Biochemist: The target is the P2 subunit of Pseudomonas phenol 2-monooxygenase: MSLVFIVLQDNDNARYLVEGIVEDNPQAKVLHQPALIRIEAENRLEIRRDTMEEKFGRTWDVQEMLVDVITIGGNVDEDEERFVLEWKN

The starting binder is a nanobody: EVQLVESGGGLVQTGGSLRLSCTASGSPVSDLSMGWYRQVPGTQYELVAGILPGDYIVYEDSVKGRFTISRDNAKNTLYLQMNSLKPEDTGMYYCAGYSESTQELSWGQGTQVTVSS

Co-folded model of the target and the binder:
């Protein structure tokens, strides 16, 4: 049982990011805090480029999400297609 | 409570360099997710550079190759080395730190950077 999480700035991009993250991680919980949005899940969060391109309606790079990120909890496993948070055993 | 104090801003000509410092108290910088943000008049805060858990470093595209974020745990200080400065880099620069233990984001008071042409 390992909680992973991502904390985002509460800005215009965050609405699209939250929608895309929740679509691919239906077990995730979204917590609104002052100026922040925290998304957390047990074991794993996967953030996918193809889903985000649908939400933003344009090309989207996994790396461009990082400028909206305040912090993460989990080991990062990323490539051009996805960004995954998961604690390694 | 985490407190952050910035310094090192000032007036510099295009092509010049500045080094910003952010000294933390109330928490080791190694326990914080930290970053530098800037506010261009009429806009929201924009991340310039950040250090996330696991020493995962992020730069805004416009500063890649010119700016370097680092921290010195012994001095409890976060740095931003700013080289090849452009007038577009002008703004108020803020240090921010997020503590997972309190789930609170702390901001410094800001330091002005002005780059003249």
């Amino acid at each position: 049982m390992s909680l992973v999480f991502i904390v985002l700035q509460d800005n215009d991009n965050a609405r699209y990011l939250v929608e895309g993250i929740v679509e691919d991680n239906p077990q995730a919980k979204v917590l609104h805090q002052p100026a922040l949005i925290r998304i957390e899940a047990e074991n794993r969060l996967e953030i996918r480029r193809d889903t985000m391109e649908e939400k933003f309606g344009r090309t989207w790079d996994v790396q461009e999400m990082l400028v909206d990120v305040i912090t993460i909890g989990g080991n990062v496993d990323e490539d051009e297609e996805r960004f995954v948070l998961e604690w390694k055993n | 409570e985490v407190q952050l104090v910035e310094s090192g801003g000032g007036l510099v000509q295009t092509g010049g360099s500045l080094r910003l410092s952010c000294t933390a108290s109330g928490s080791p910088v190694s326990d914080l997710s930290m970053g530098w943000y800037r506010q261009v008049p009429g806009t929201q805060y924009e991340l310039v550079a950040g250090i996330l858990p696991g020493d995962y470093i992020v730069y805004e595209d416009s500063v890649k190759g010119r700016f370097t974020i680092s921290r010195d745990n012994a001095k409890n200080t976060l740095y931003l080395q700013m080289n090849s400065l452009k007038p577009e880099d002008t703004g108020m620069y803020y240090c921010a730190g997020y503590s997972e233990s309190t789930q609170e984001l702390s901001w410094g008071q800001g330091t002005q950077v002005t780059v003249s042409s």

Where does it sit?

Structural biologist: The structures and binding effects here are computational predictions, not experimental measurements. Numbering is sequential along each chain, without an antibody scheme. The nanobody covers a largely hydrophobic patch around target I70, T71 and I72. Its Y98 and L105, in CDR3, rest against target L36 and I70, while its S33, in CDR1, hydrogen-bonds to target T71. Target Q33, R38 and E78 offer polar partners.

Biochemist: What does D55→L do in the binder's CDR2?

Structural biologist: It is predicted to boost binding, so this mutant becomes the parent sequence for further mutations. Neither residue makes a steady target contact at this stage. Removing the charge may help, but the contacts don't explain the gain.

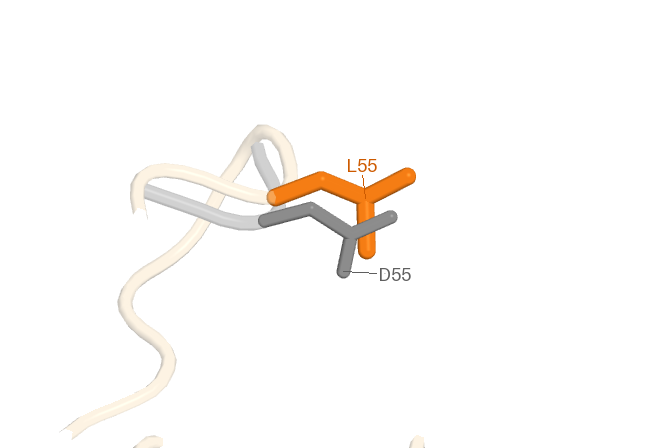
Binder D55→L, with the old side chain gray and the new one orange; target residues, blue in close-ups, are too distant to appear here. Each close-up shows one of several predicted models, with close polar atoms joined by dashes; some don't hold up in repeat predictions, and the text doesn't count them.

Biochemist: And P53→Q, G54→F and L55→D together?

Structural biologist: Computed binding goes down sharply. Q53 keeps proline's contact with target I72, and F54 reaches target W87, but binder Y56 loses target L66 and F83. Undoing the helpful leucine probably contributes, though the three effects can't be separated.

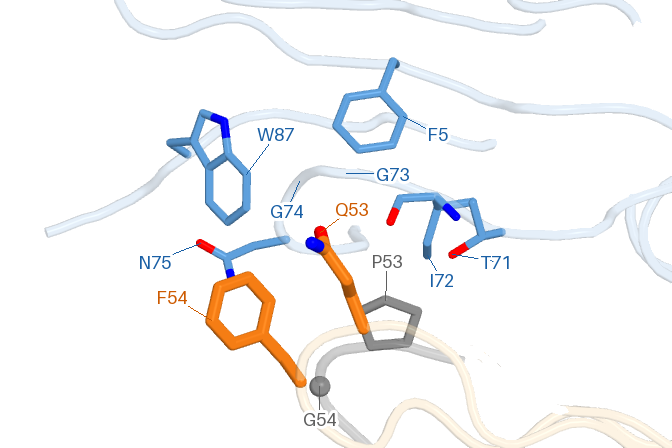
Binder P53→Q and G54→F, near target I72 and W87.

Biochemist: What about L52→W in the same loop?

Structural biologist: It comes out behind in the prediction. Leucine touches target I72, whereas tryptophan spreads over target L66 and V69 through I72 and hydrogen-bonds to the I70 backbone. Meanwhile binder Y56 loses target L66 and F83, so the big ring may gain its contacts at a neighbor's expense.

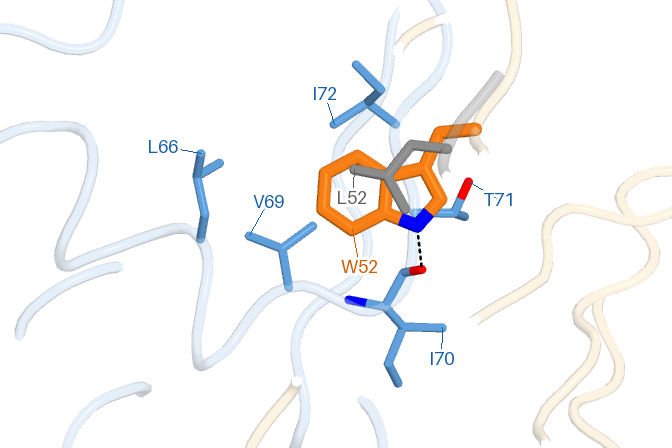
Binder L52→W, with target L66 and V69 through I72.

Biochemist: How do S99→D, E100→L and Q103→E fare in CDR3?

Structural biologist: They are predicted to stabilize the complex, and all three are kept. The salt bridge to target R38 passes from binder E100 to E103, which retains glutamine's hydrogen bond to target Q33. L100 only grazes the target, and D99 has no steady partner. Framework Y37 also gains a hydrogen bond to the target's V69 backbone. One carboxylate serving two partners is a plausible benefit, but no mutation is isolated.

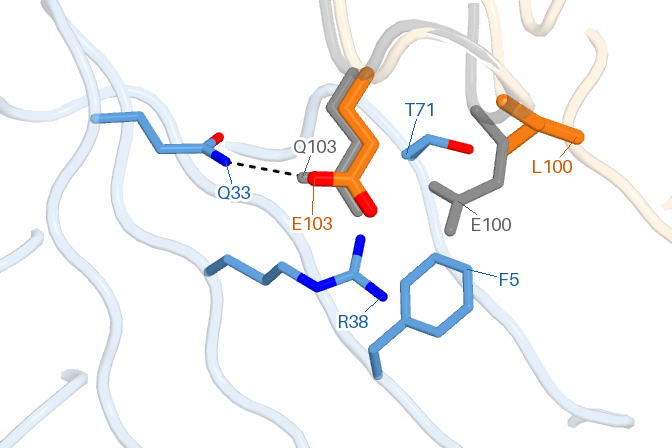
Binder Q103→E and E100→L, with target F5, Q33, R38 and T71.

Biochemist: What happens with L52→A?

Structural biologist: Computed binding drops steeply, and the binder can no longer be placed reliably. A methyl group is probably too small to replace leucine against target I72.

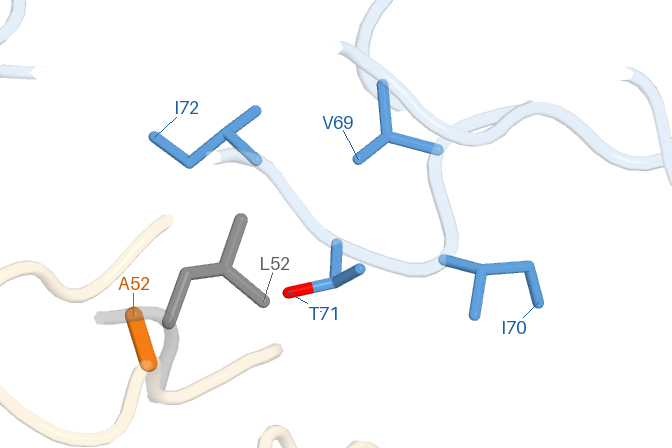
Binder L52→A overlaid on the parent's pose, beside target V69 through I72.

Biochemist: And L105→M in CDR3?

Structural biologist: It is predicted to diminish binding. Leucine touches both L36 and I70 on the target, while methionine keeps only I70. The branched side chain seems to span that pair better.

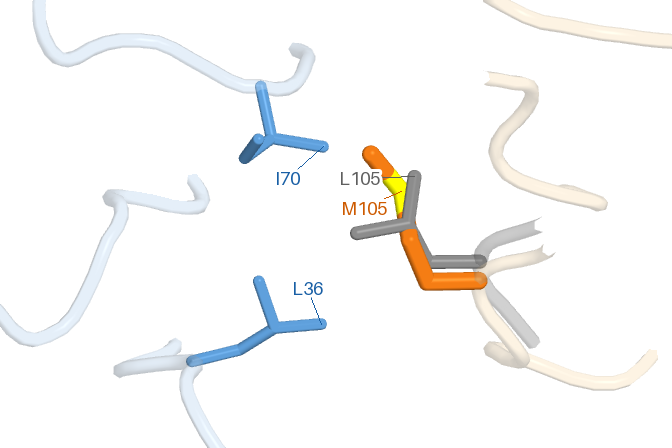
Binder L105→M, with target L36 and I70.

Biochemist: Suppose S30→R and S33→P in CDR1 come with P53→N.

Structural biologist: That mutant falls far behind in the prediction. P33 touches target T71 but lacks serine's hydroxyl for the hydrogen bond, and R30 finds no steady partner. N53 bonds to the target's G74 backbone, while framework Y37 loses its bond to target V69. The missing hydroxyl is one suspect.

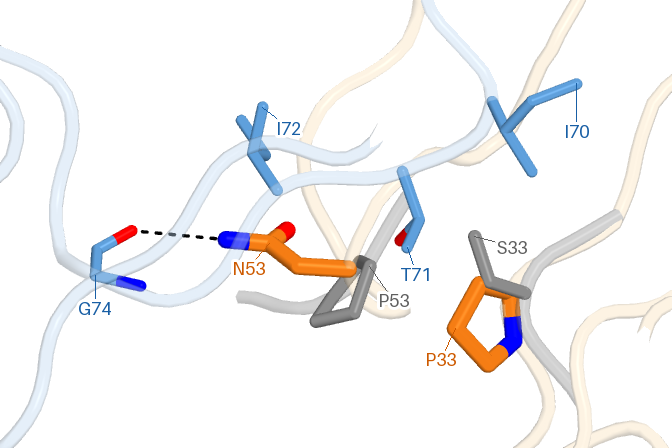
Binder P53→N and S33→P, with target T71, I72 and G74.

Biochemist: What about Y56→L, Y59→S and Y98→F?

Structural biologist: Together they are predicted to destabilize the complex greatly. Binder position 56 gives up target I72, V76, F83 and a hydrogen bond to E78. F98 keeps target T71 but loses V7 and I70, and binder position 59 is marginal either way. With two patches disturbed, the blame can't be assigned.

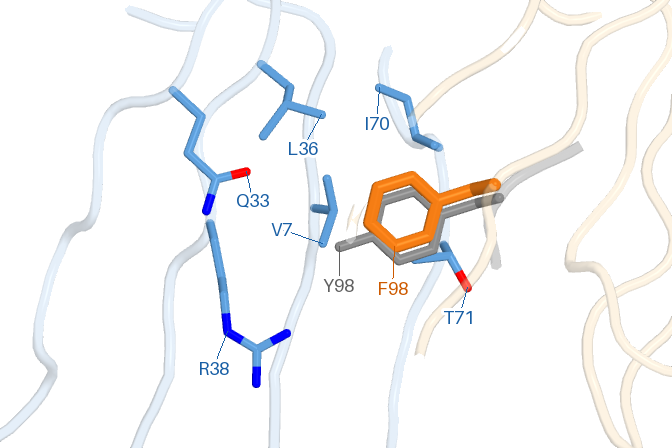
Binder Y98→F, with target V7, L36, I70 and T71.

Biochemist: And P28→T in CDR1?

Structural biologist: Computed binding is essentially unchanged, and the parent sequence stays. Neither residue steadily touches the target, although binder E103 loses its hydrogen bond to target Q33.

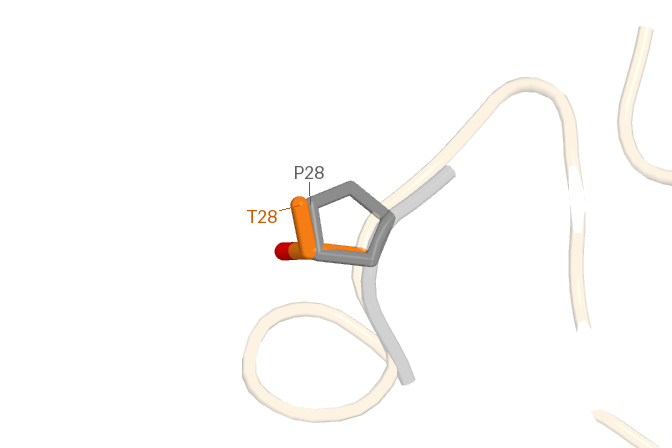
Binder P28→T, with no target residue near enough to draw.

Biochemist: What does P53→N do alone?

Structural biologist: Computed binding goes up, and N53 joins the parent sequence. Proline's packing against target I72 gives way to a hydrogen bond with that residue's backbone, and binder L52 shifts from target I72 to T71. A small amide seems well suited to this strand's backbone. That points to the CDR1 mutations as the likely problem in the earlier combination.

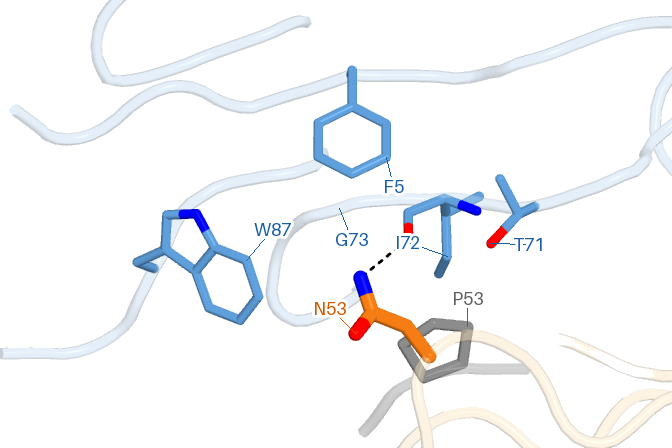
Binder P53→N, with target T71, I72 and G73.

Biochemist: How about S33→K, N53→I and Y98→I?

Structural biologist: They come out far behind in the prediction, with no dependable binding arrangement. The replaced residues supply hydrogen bonds to target T71 and I72 and aromatic packing on the hydrophobic patch, and any of those losses could matter.

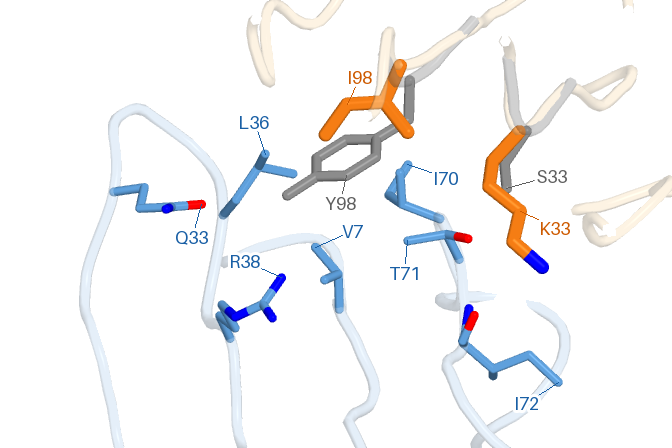
Binder Y98→I and S33→K overlaid on the parent's pose, near target V7, I70 and T71.

Biochemist: And Y56→L by itself?

Structural biologist: It comes out about level in the prediction, so Y56 stays. Leucine loses the hydrogen bond to target E78 but still covers I72 and V76, while binder L55 gains target G73 and G74. The hydrogen bond looks dispensable here. Leucine makes no steady contact in the earlier triple mutant, so its surroundings apparently matter.

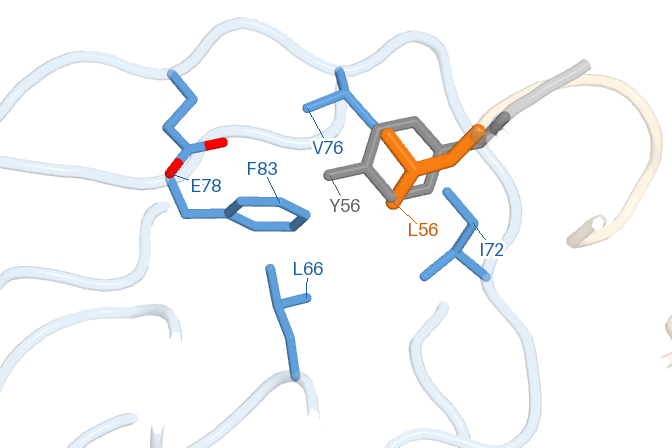
Binder Y56→L, with target I72, V76 and E78.

Biochemist: What of N53→L, Y56→K and E103→Y?

Structural biologist: They are predicted to diminish binding severely, and the binder's placement becomes uncertain. Leucine can't make asparagine's side-chain hydrogen bond, lysine would bring charge toward target I72 and V76, and tyrosine can't form a salt bridge with target R38. Each is only a possible cause.

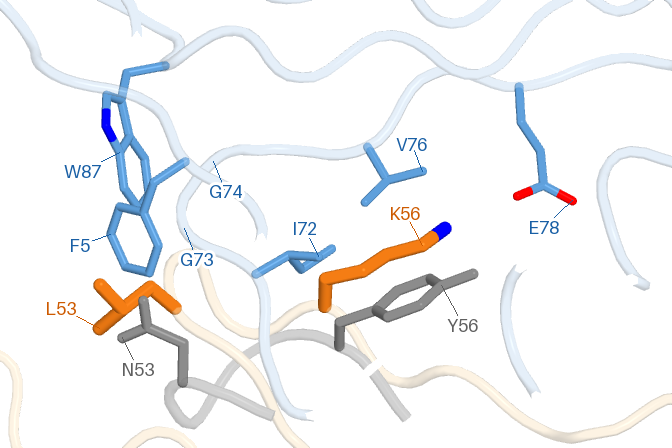
Binder N53→L and Y56→K, with target I72, V76 and E78.

Biochemist: What does Y98→R do?

Structural biologist: Computed binding goes far down, leaving no trustworthy model of the complex. Tyrosine lies across target V7, L36, I70 and T71. Arginine would put a positive charge on that mostly nonpolar surface, near the target's own R38, which is probably costly.

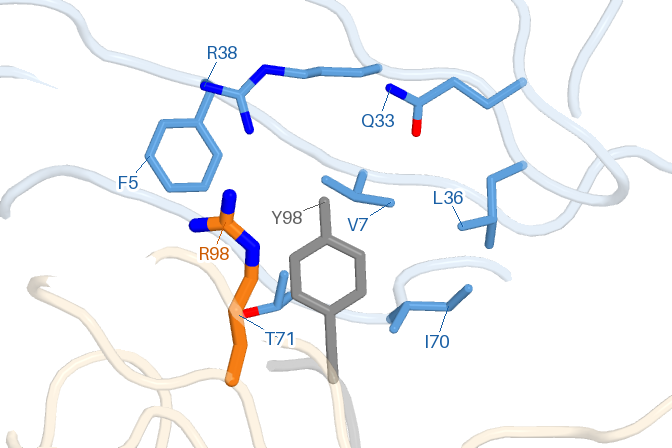
Binder Y98→R, with target V7, L36, R38 and I70.

Biochemist: And N53→F?

Structural biologist: It is predicted to destabilize the complex. The ring touches target I72, G73 and W87 but forfeits the hydrogen bond to the I72 backbone. The extra packing apparently doesn't repay that loss.

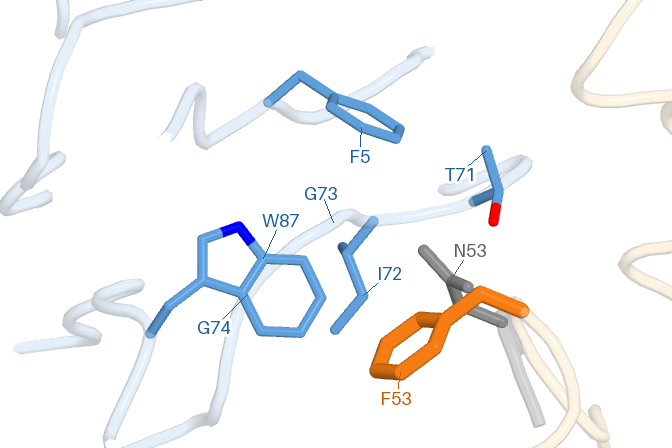
Binder N53→F, with target I72, G73 and W87.

Biochemist: What if S30→R and S33→P come with E104→D?

Structural biologist: The mutant lands far behind in the prediction. Binder positions 30 and 104 have no steady contacts before or after. The hydrogen bonds from binder S33 to target T71 and from binder Y37 to target V69 vanish again. That casts suspicion on proline, though R30 accompanies it both times.

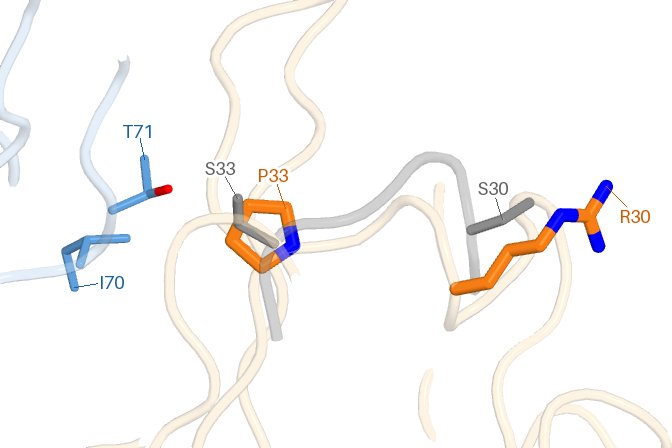
Binder S33→P and S30→R, with target I70 and T71.

Biochemist: How do N53→D, Y56→R and Y98→I fare?

Structural biologist: Computed binding falls heavily, and no convincing docked arrangement emerges. Two charges replace neutral residues that meet target I72, and the ring over target I70 is gone. These are plausible liabilities, but their shares are unknown.

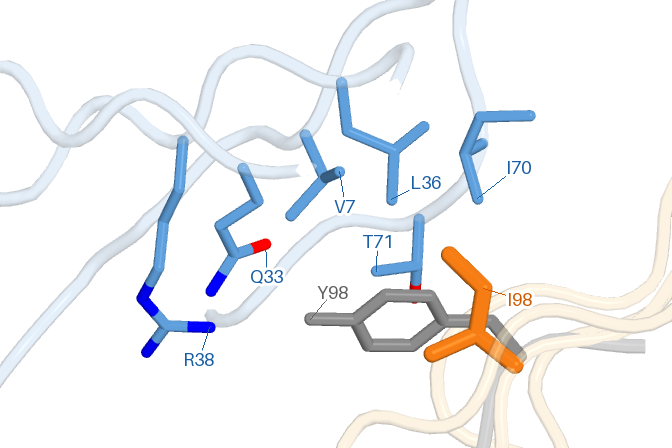
Binder Y98→I overlaid on the parent's pose, with target V7, L36, I70 and T71.

Biochemist: And S33→N, L52→W and Y56→F?

Structural biologist: The combination is predicted to destabilize the complex strongly. N33 keeps the bond to target T71 and adds one to the I72 backbone, W52 again spreads widely, and F56 loses the bond to target E78. Binder Y98 also loses target L36 and I70, suggesting that added bulk disturbs the existing fit.

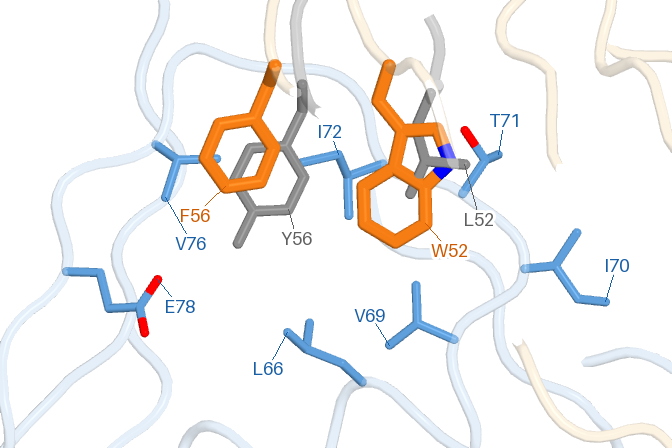
Binder L52→W and Y56→F, with target L66, I70, I72 and E78.

Biochemist: What about L52→I?

Structural biologist: It comes out far behind in the prediction. Isoleucine keeps target T71 and adds L66 and V69, but framework Y37 and Y45 lose their hydrogen bonds to target V69 and Q9, respectively. Since alanine and tryptophan also fall behind, leucine's particular shape probably matters.

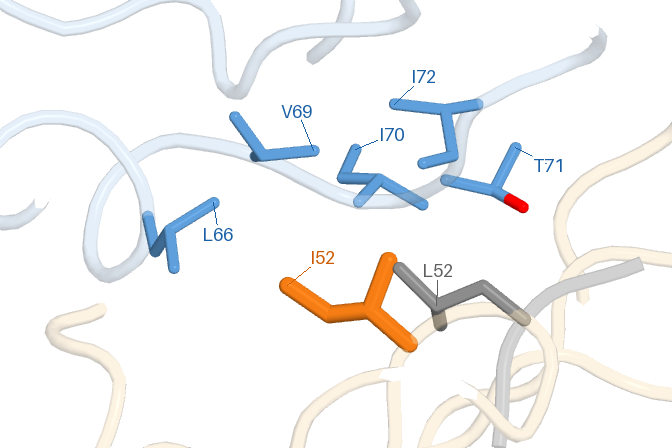
Binder L52→I, with target L66, V69 and T71.

Biochemist: Which design is best overall?

Structural biologist: The one carrying P53→N, D55→L, S99→D, E100→L and Q103→E, which comes out far ahead of the start in the prediction and has a confidently modelled interface: EVQLVESGGGLVQTGGSLRLSCTASGSPVSDLSMGWYRQVPGTQYELVAGILNGLYIVYEDSVKGRFTISRDNAKNTLYLQMNSLKPEDTGMYYCAGYDLSTEELSWGQGTQVTVSS

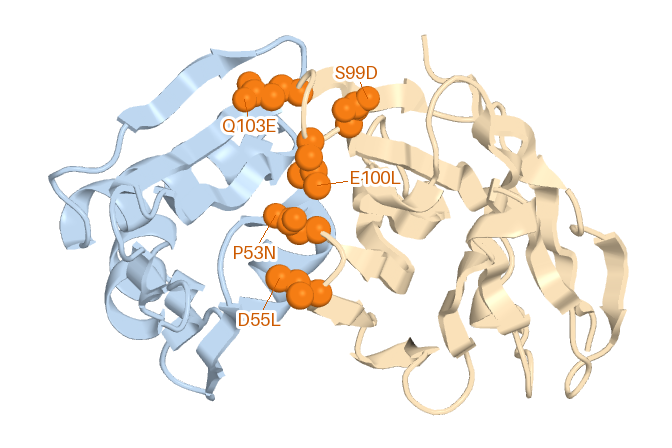
The final complex, with the target pale blue, the binder pale orange and side chains that differ from the start as orange spheres.

Biochemist: So what does this target want from a binder?

Structural biologist: The predictions favor well-fitted hydrophobic packing with a few precise polar contacts. Binder Y98 and L105 cover target L36 and I70, and binder L52 rests against target T71. Small polar residues suit binder positions 33 and 53, where serine bonds to target T71 and asparagine to the I72 backbone. Binder E103 pairs with target R38, while framework Y37, Y45 and L47 add hydrogen bonds involving backbone atoms. Leucine is preferred to aspartate at binder position 55, where it ends up against target W87, and position 56 can take tyrosine or leucine.

The predictions disfavor arginine at binder position 98, methionine at 105, phenylalanine at 53, reshaping L52 and, less certainly, proline at 33. Extra contacts are a poor guide when they cost the interactions already in place.